# Antibody Fv variants against a molybdopterin synthase sulfur carrier subunit

The target was the molybdopterin synthase sulfur carrier subunit from Phycisphaerae.

Target (residues written without a prefix): MKVDVLLFAQLADAVGARSLSVDMADGATVDDVMTRLAETHEPIRVMRETIAVALDERYVGEGTRVRDGCTLALIPPVSGG

Starting Fv (heavy chain H: and light chain L:, each numbered sequentially): VH: EVQLVESGGGLVQPGGSLRLSCAASGYTGSNDYMNWVRQAPGKGLEWVGDIYPALGITNYNQNFKDRFTISRDKSKNTAYLQMNSLRAEDTAVYYCARMTATIINDEYPTYWGQGTLVTVSS VL: DIQMTQSPSSLSASVGDRVTITCRASESVSDESRNHLNWFQQKPGKAPKLLIYSASSLQSGVPSRFSGSGSGTDFTLTISSLQPEDFATYYCHQYYKTEVAFGQGTKVEIK

Predicted starting complex, target first:
Amino acid sequence: MKVDVLLFAQLADAVGARSLSVDMADGATVDDVMTRLAETHEPIRVMRETIAVALDERYVGEGTRVRDGCTLALIPPVSGG
Amino acid sequence: EVQLVESGGGLVQPGGSLRLSCAASGYTGSNDYMNWVRQAPGKGLEWVGDIYPALGITNYNQNFKDRFTISRDKSKNTAYLQMNSLRAEDTAVYYCARMTATIINDEYPTYWGQGTLVTVSS
Amino acid sequence: DIQMTQSPSSLSASVGDRVTITCRASESVSDESRNHLNWFQQKPGKAPKLLIYSASSLQSGVPSRFSGSGSGTDFTLTISSLQPEDFATYYCHQYYKTEVAFGQGTKVEIK
């Protein structure tokens, strides 16, 4: 399944992208997605503990399952917005 | 049916200001970017900036960020483009569009308004 | 700032011709899963219309004579058999980088 990921603020700037997408196995969790992204995106790995994750506009924990075509928003600590 | 309607265009003198509105009707969701895109007469499309309405976070084409401000009113499902210090080269049709956030089950929902003309002339 | 360059800037072709338009990005617009590139069609006096998303996926309601290909920095829009209603300007569009960008456009005229 494909999971779309939106990046914001200093996280988007550090990654150099406003959006990413990843292929995940059925039954994958938010934690699995974040692990995959951290393997290929150092800013995500470095900021991992401070990033809040929203699934379809609701904040969720790492154990939450993702669905095909869902959107994760990675929201770094607030700085001016 | 989703519709986007721009308003607020018109004739303005150089150095003037103008606020454009983009009102959405029907269901558009708050998880899509609202974009402002302009097109000068006989020219191509130029992205001005966008806003993610759920979070109020904006992104700008660097050429405009010192003069243009994007905002929204979630309660009215409306986005705004405040344009200051207008110049003749800002003359264009200004579109609002919902695009580029989410691809869902072989669909990419995109919606464009009809555009509103801004003319900057003495 | 990412630069999006289309080629050609304009072309004339006959009904039934195969038309190919290219788009080159100055930086990759692809990740491991998607090509973050769209193709739009715009007819005079109208708002743009989406044809192709994710470089190669055909939008619902778009005729199958339209197709897209490519990845990374190099992308192609193909019209397999040009029809009179395909007279328009075509734009590539990337939404991967923090600044969104369009190509300069390719005007397709029918001879």

All structures and outcomes here were predicted by computer, and none was measured.

## Variant 1: H:D50Y

H:Asp50 in CDR-H2, which formed a salt bridge with the target's Arg18, became tyrosine. The variant was predicted to bind worse than the starting design, which remained the template. No reliable arrangement of the complex emerged, but a neutral ring probably could not replace the acid's attraction to arginine.

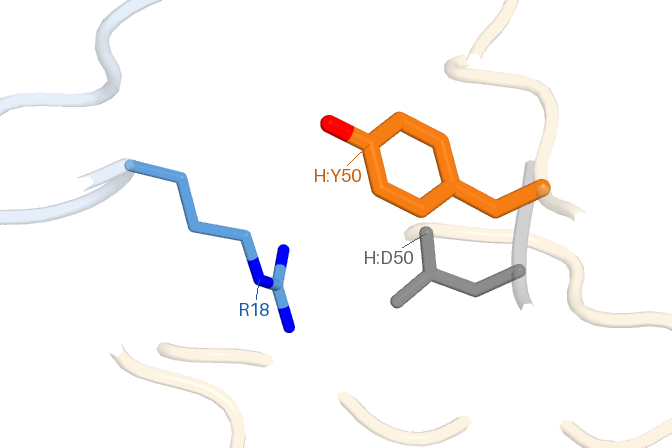
H:D50Y beside Arg18, with the old side chain in gray, the new one in orange and the target in blue. Each close-up shows one of several predicted models, with close polar atoms joined by dashes; the discussion ignores those that don't recur across predictions.

## Variant 2: H:N59R and L:Y96D

H:Asn59 in CDR-H2 only grazed Arg18, while L:Tyr96 in CDR-L3 lay against Ala17 and Leu20 and shared a backbone hydrogen bond with Arg18. Changing them to arginine and aspartate was predicted to diminish binding, and the template was kept. The antibody's placement became uncertain. Repulsion between H:Arg59 and Arg18 was plausible, although either change could have been responsible.

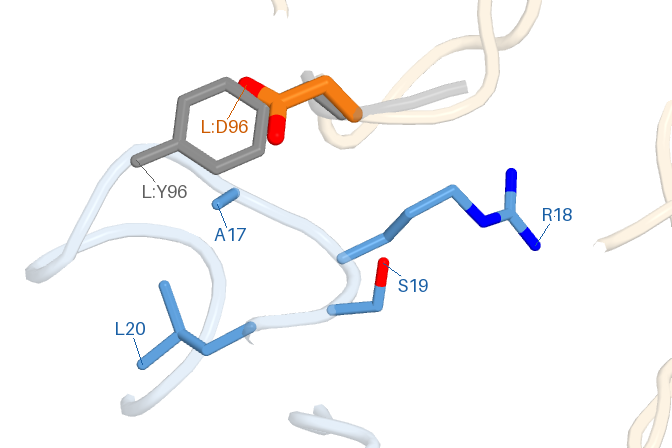
L:Y96D with target residues Ala17, Arg18, Ser19 and Leu20.

## Variant 3: H:L55F

H:Leu55 in CDR-H2 rested on Phe8 and Ile75. With phenylalanine there, the modelled interface improved, and this variant became the template. The ring kept both contacts and also reached Glu57, Tyr59 and Ala73, while nearby H:Tyr52 gained a hydrogen bond to Glu57. A broader, flatter side chain apparently covered this largely hydrophobic patch more fully.

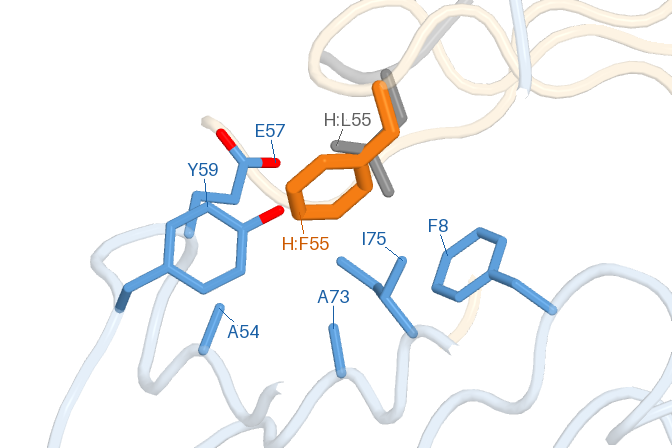
H:L55F among Phe8, Ala54, Glu57, Tyr59, Ala73 and Ile75.

## Variant 4: H:D50T

Threonine replaced H:Asp50, the salt-bridge partner of Arg18. Predicted binding diminished sharply, so the change was dropped. The complex could not be modelled with confidence. Since both a small and a large neutral residue had fared badly here, lost charge was a likelier explanation than size.

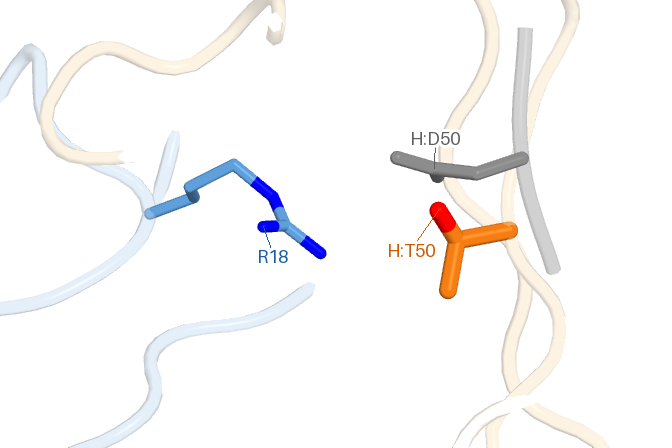
H:D50T next to the target's Arg18.

## Variant 5: H:Y52T and L:E32D

H:Tyr52 in CDR-H2 touched Leu6, Phe8 and Glu57 and hydrogen-bonded to the last, while L:Glu32 in CDR-L1 formed a salt bridge with Arg36. When they were shortened to threonine and aspartate, the modelled interface deteriorated greatly, and the template stood. H:Thr52 reached only Phe8, and L:Asp32 scarcely met Arg36. Both seemed too short for their former partners, but their separate costs were unknown.

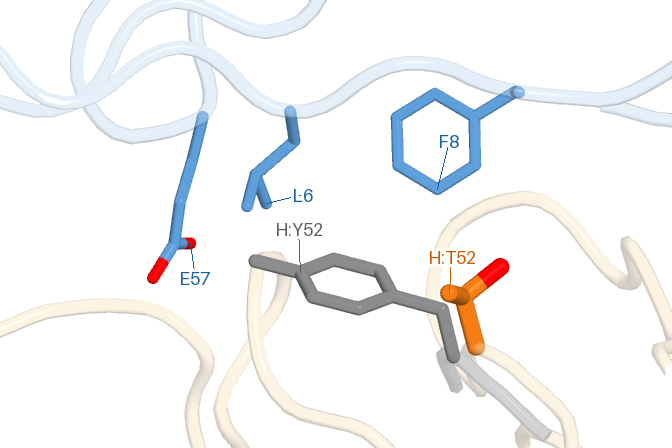
H:Y52T with Leu6, Phe8 and Glu57.

## Variant 6: L:Y95D

L:Tyr95 in CDR-L3, whose backbone hydrogen-bonded to Ser19, became aspartate. Predicted binding was essentially unchanged, and the template was retained. The aspartate only brushed Arg18 and Ser19. Elsewhere, L:Arg34 lost its salt bridge with Asp4, while H:Asn31 and H:Ile103 gained hydrogen bonds to Asp56 and Asp4, respectively. Gains and losses may have cancelled.

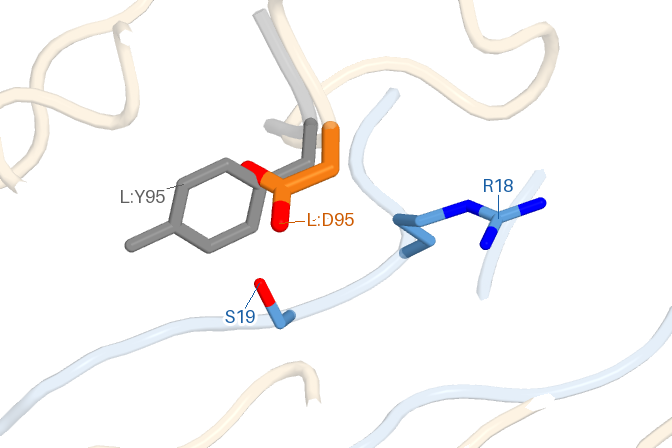
L:Y95D alongside Arg18 and Ser19.

## Variant 7: H:T102V and L:D31N

H:Thr102 in CDR-H3 sat against Asp4 and Thr71. L:Asp31 in CDR-L1 touched Leu20 and Ser21 and hydrogen-bonded to the Ser21 backbone. Changing them to valine and asparagine was predicted to boost binding, and both entered the template.

H:Val102 still touched Asp4, L:Asn31 bonded to the Ser19 backbone, and L:Tyr96 gained a bond to the Gly16 backbone. Unlike charged aspartate, asparagine can donate a hydrogen bond to a backbone carbonyl, and valine keeps threonine's shape without a hydroxyl to strip of water. Either could have helped.

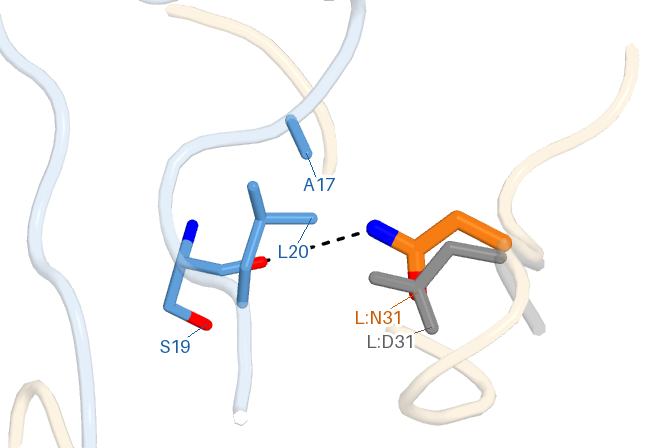
L:D31N near Ala17, Ser19 and Leu20, with the old binder superimposed on the new pose.

## Variant 8: H:A101L

H:Ala101 in CDR-H3, which contacted Leu6, was enlarged to leucine. This variant was predicted to bind worse and was set aside. Leucine touched both Leu6 and Arg18, but H:Ile57 lost its contact with Ile75. The added bulk may have crowded Arg18 or nudged the heavy chain out of place.

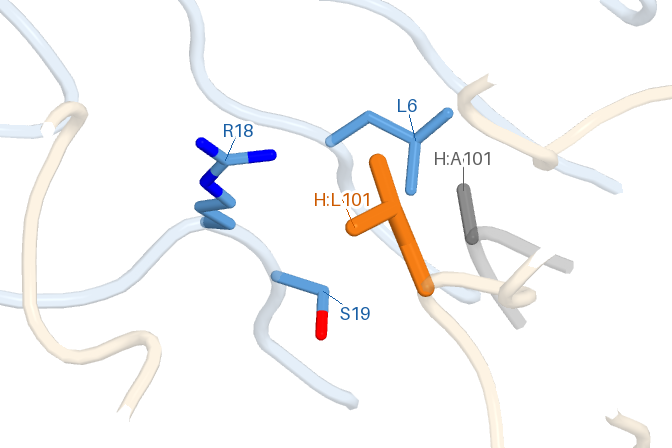
H:A101L with Leu6, Arg18 and Ser19.

## Variant 9: H:Y52F

This change removed only the hydroxyl of H:Tyr52, which lay on Leu6 and Phe8 and hydrogen-bonded to Glu57. The modelled interface deteriorated, so tyrosine stayed. Phenylalanine preserved both hydrophobic contacts but lost the bond, suggesting that the hydroxyl's link to Glu57 mattered in itself.

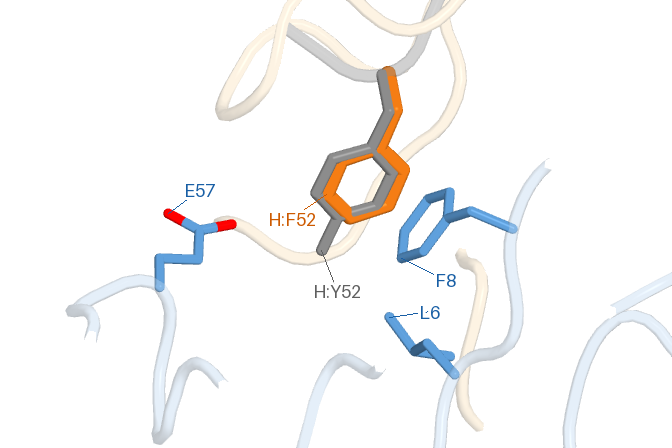
H:Y52F beside Leu6, Phe8 and Glu57.

## Variant 10: H:D50E and H:F55P

H:Asp50 paired with Arg18, and H:Phe55 now covered Phe8, Ala54, Glu57, Tyr59, Ala73 and Ile75. With glutamate and proline in their places, the antibody was predicted to bind far worse, and neither change was kept. There was no dependable structure to inspect. Glutamate may have held its charge too far out, or proline may have uncovered the patch and distorted the loop.

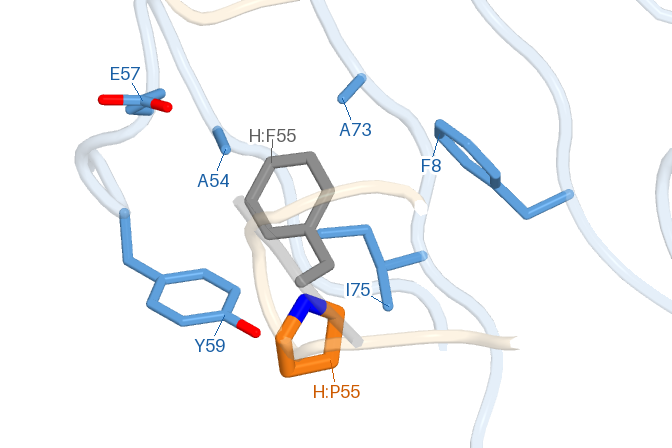
H:F55P with Phe8, Ala54, Glu57, Tyr59, Ala73 and Ile75.

## Variant 11: H:Y33F and H:V102T

H:Tyr33 in CDR-H1, lying against Phe8 and Arg18, became phenylalanine, while H:Val102, against Asp4, reverted to threonine. The modelled interface deteriorated severely, leaving the template in place.

Both new residues kept those contacts, yet H:Phe55 lost touch with Phe8 and Ala73, and L:Lys97 lost its backbone hydrogen bond to Arg18. Contacts at the changed positions did not explain so large a drop, and neither change could be singled out.

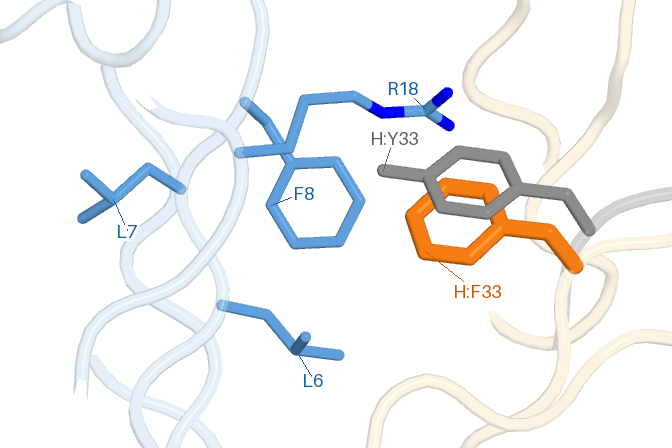
H:Y33F among Leu6, Leu7, Phe8 and Arg18.

## Variant 12: H:F55N

Asparagine replaced H:Phe55 on the patch around Phe8 and Ile75. The change was predicted to diminish binding and was discarded. The antibody shifted on the target, with H:Asn55 hydrogen-bonding to Gln10 and H:Tyr52 trading Leu6 for Ala9. A small polar side chain probably could not anchor the loop on the hydrophobic surface.

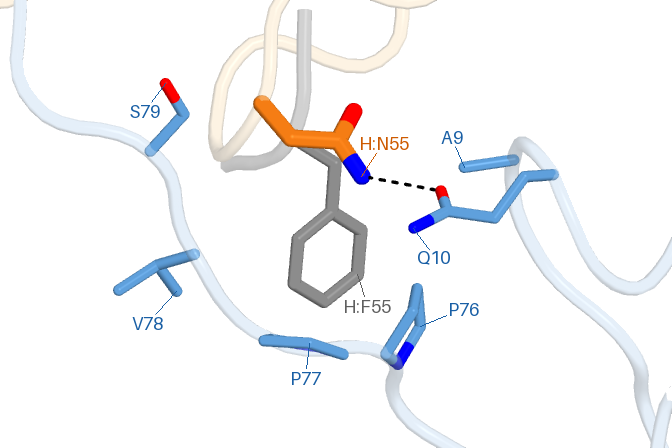
H:F55N near Ala9, Gln10 and Pro76 to Ser79, with the old binder superimposed on the new pose.

## Variant 13: H:I57F and L:S33Y

H:Ile57 in CDR-H2 contacted Phe8 and Ile75, while L:Ser33 in CDR-L1 touched Leu20 and bonded to the Ser21 backbone. Introducing phenylalanine and tyrosine left predicted binding about the same, and the template was kept. H:Phe57 added Ala9, and L:Tyr33 spread over Lys2, Ser21, Val22 and Asp23. However, H:Tyr33 left Phe8 and L:Tyr96 left Gly16, which perhaps offset the extra packing.

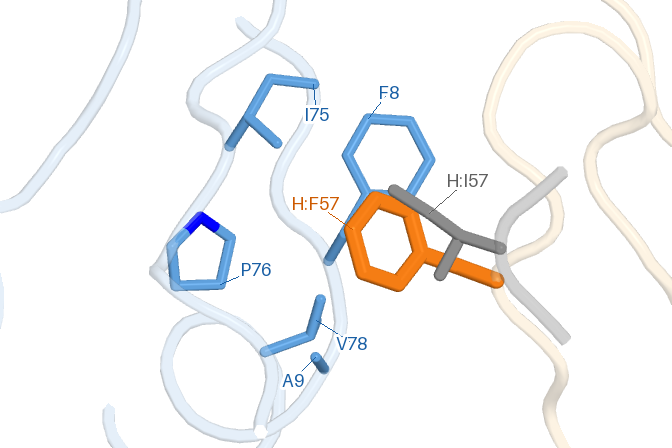
H:I57F with Phe8, Ala9, Ile75, Pro76 and Val78.

## Variant 14: H:A54N and H:F55Y

H:Ala54, which touched Glu57, became asparagine, and H:Phe55, on its hydrophobic patch, became tyrosine. The resulting antibody was predicted to bind worse and was not carried forward. H:Asn54 still touched Glu57, and H:Tyr55 kept all the ring's partners except Tyr59. Neither new polar group hydrogen-bonded to the target, so partly burying one or both may have been costly.

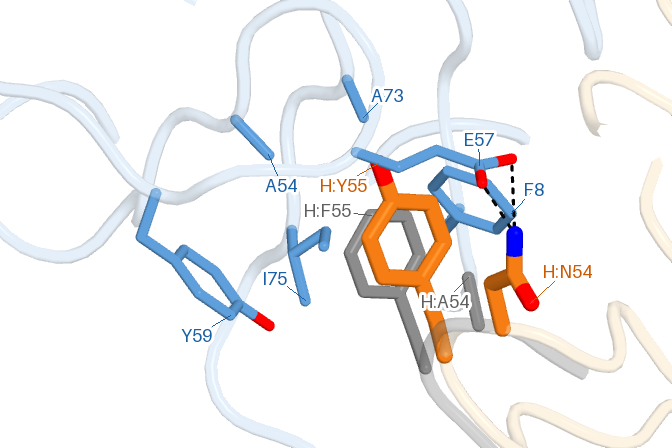
H:F55Y and H:A54N with the target's Phe8, Ala54, Glu57, Tyr59, Ala73 and Ile75.

## Variant 15: H:A101Y and L:S33D

Tyrosine replaced H:Ala101, next to Leu6, and aspartate replaced L:Ser33, which engaged Leu20 and the Ser21 backbone. The modelled interface deteriorated, and both changes were dropped.

H:Tyr101 traded Leu6 for contact with Arg18 and a backbone hydrogen bond to Ser19, while L:Asp33 made only glancing contacts. L:Tyr96 also lost its backbone bond with Arg18. As with leucine at H:101, crowding near Arg18 was plausible, though the aspartate may have contributed.

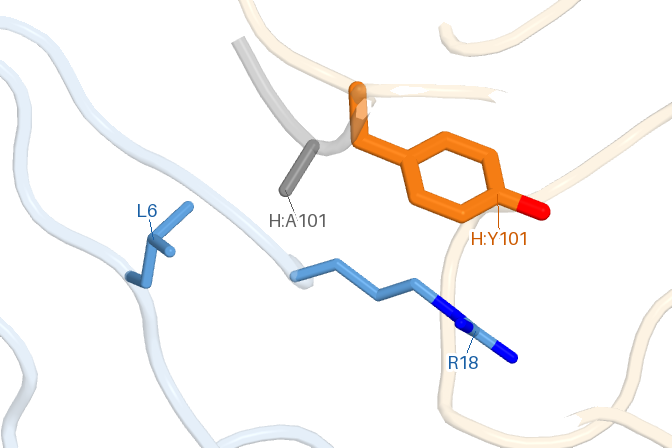
H:A101Y beside Leu6 and Arg18.

## Variant 16: L:N31F

L:Asn31, hydrogen-bonded to the Ser19 backbone, became phenylalanine. The variant was predicted to bind about as well as the template, which was retained. The ring settled against Val15, Gly16, Ala17 and Leu20, but the asparagine's bond disappeared, as did those from L:Ser33 to Ser21 and L:His36 to Ser19. New packing seemed roughly to balance the lost hydrogen bonds.

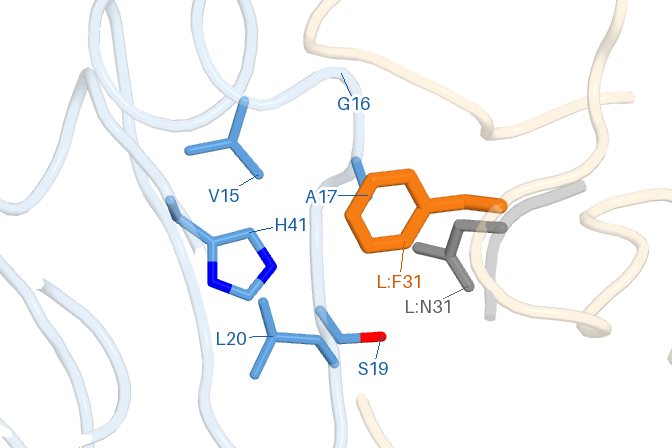
L:N31F with Val15, Gly16, Ala17, Ser19, Leu20 and His41.

## Variant 17: H:F55I

H:Phe55, spanning the patch that included Phe8, Tyr59 and Ile75, was changed to isoleucine. This was predicted to diminish binding greatly, so phenylalanine stayed. No trustworthy placement was found, leaving the reason uncertain. Because leucine had been tolerated in the starting design, isoleucine's branch close to the backbone may have been a poor fit despite its similar hydrophobicity.

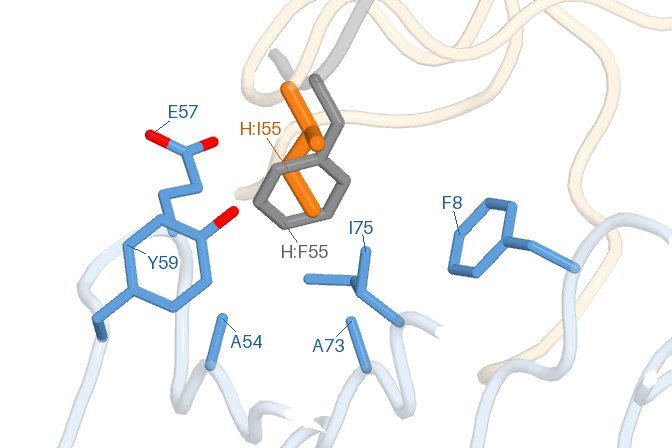
H:F55I among Phe8, Ala54, Glu57, Tyr59, Ala73 and Ile75.

## Variant 18: L:Y96T

L:Tyr96 touched Gly16 and Ala17, hydrogen-bonded to the Gly16 backbone and paired backbone to backbone with Arg18. With threonine in its place, the modelled interface improved, and the change was adopted.

Only the backbone bond with Arg18 remained at this position, while L:Ser33 gained contact with Ser21. The contacts did not readily explain the gain, although a smaller neutral residue may have let the light-chain loops settle more comfortably.

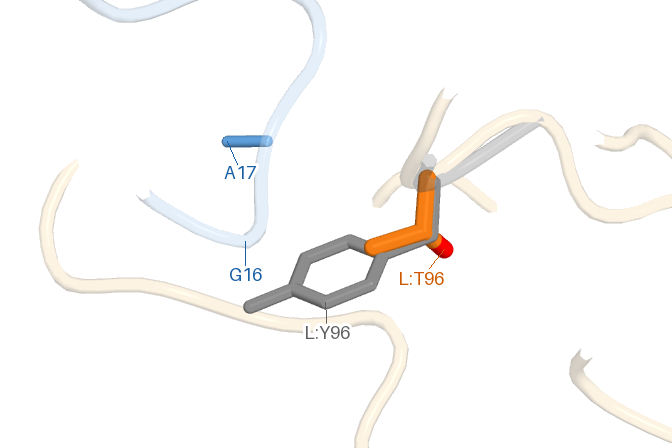
L:Y96T next to Gly16 and Ala17.

## The final design

Variant 18 was the best overall. It carried H:L55F, H:T102V, L:D31N and L:Y96T, had a confidently modelled interface, and was predicted to bind far better than the starting design.

Final Fv: VH: EVQLVESGGGLVQPGGSLRLSCAASGYTGSNDYMNWVRQAPGKGLEWVGDIYPAFGITNYNQNFKDRFTISRDKSKNTAYLQMNSLRAEDTAVYYCARMTAVIINDEYPTYWGQGTLVTVSS VL: DIQMTQSPSSLSASVGDRVTITCRASESVSNESRNHLNWFQQKPGKAPKLLIYSASSLQSGVPSRFSGSGSGTDFTLTISSLQPEDFATYYCHQYTKTEVAFGQGTKVEIK

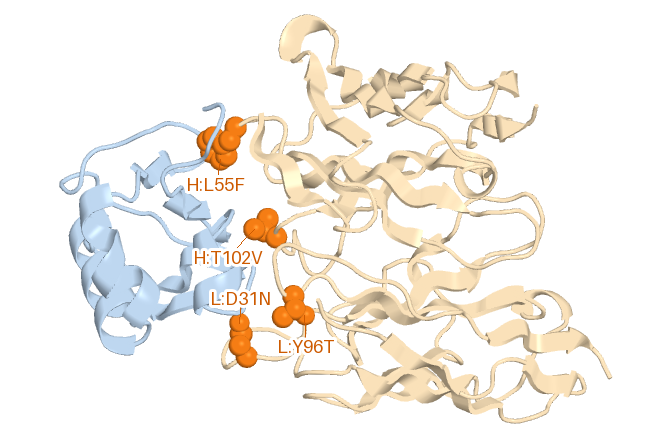
The whole final complex, with the target in pale blue, the binder in pale orange and side chains that differ from the start as orange spheres.

## What this target wants from a binder

On the heavy chain, the predictions favored phenylalanine at H:55 over the patch around Phe8 and Ile75, tyrosine at H:52 with its hydroxyl reaching Glu57, and aspartate at H:50 opposite Arg18. A small side chain suited H:101, beside Leu6. Tyrosine at H:33 and valine at H:102 were also favored, though only on evidence from paired changes.

On the light chain, the best model held Arg18 through the backbone of L:96 to L:98, with threonine preferred to tyrosine at L:96. L:Ser33 and L:His36 hydrogen-bonded to Ser21 and Ser19, and L:Arg34 paired with Asp4. Position L:31 accepted asparagine or phenylalanine about equally.

The predictions argued against neutralizing H:50, removing the hydroxyl at H:52, putting a small polar or beta-branched residue at H:55, and adding bulk at H:101. Overall, they favored side chains that matched the local shape and charge over those that merely touched more of the target.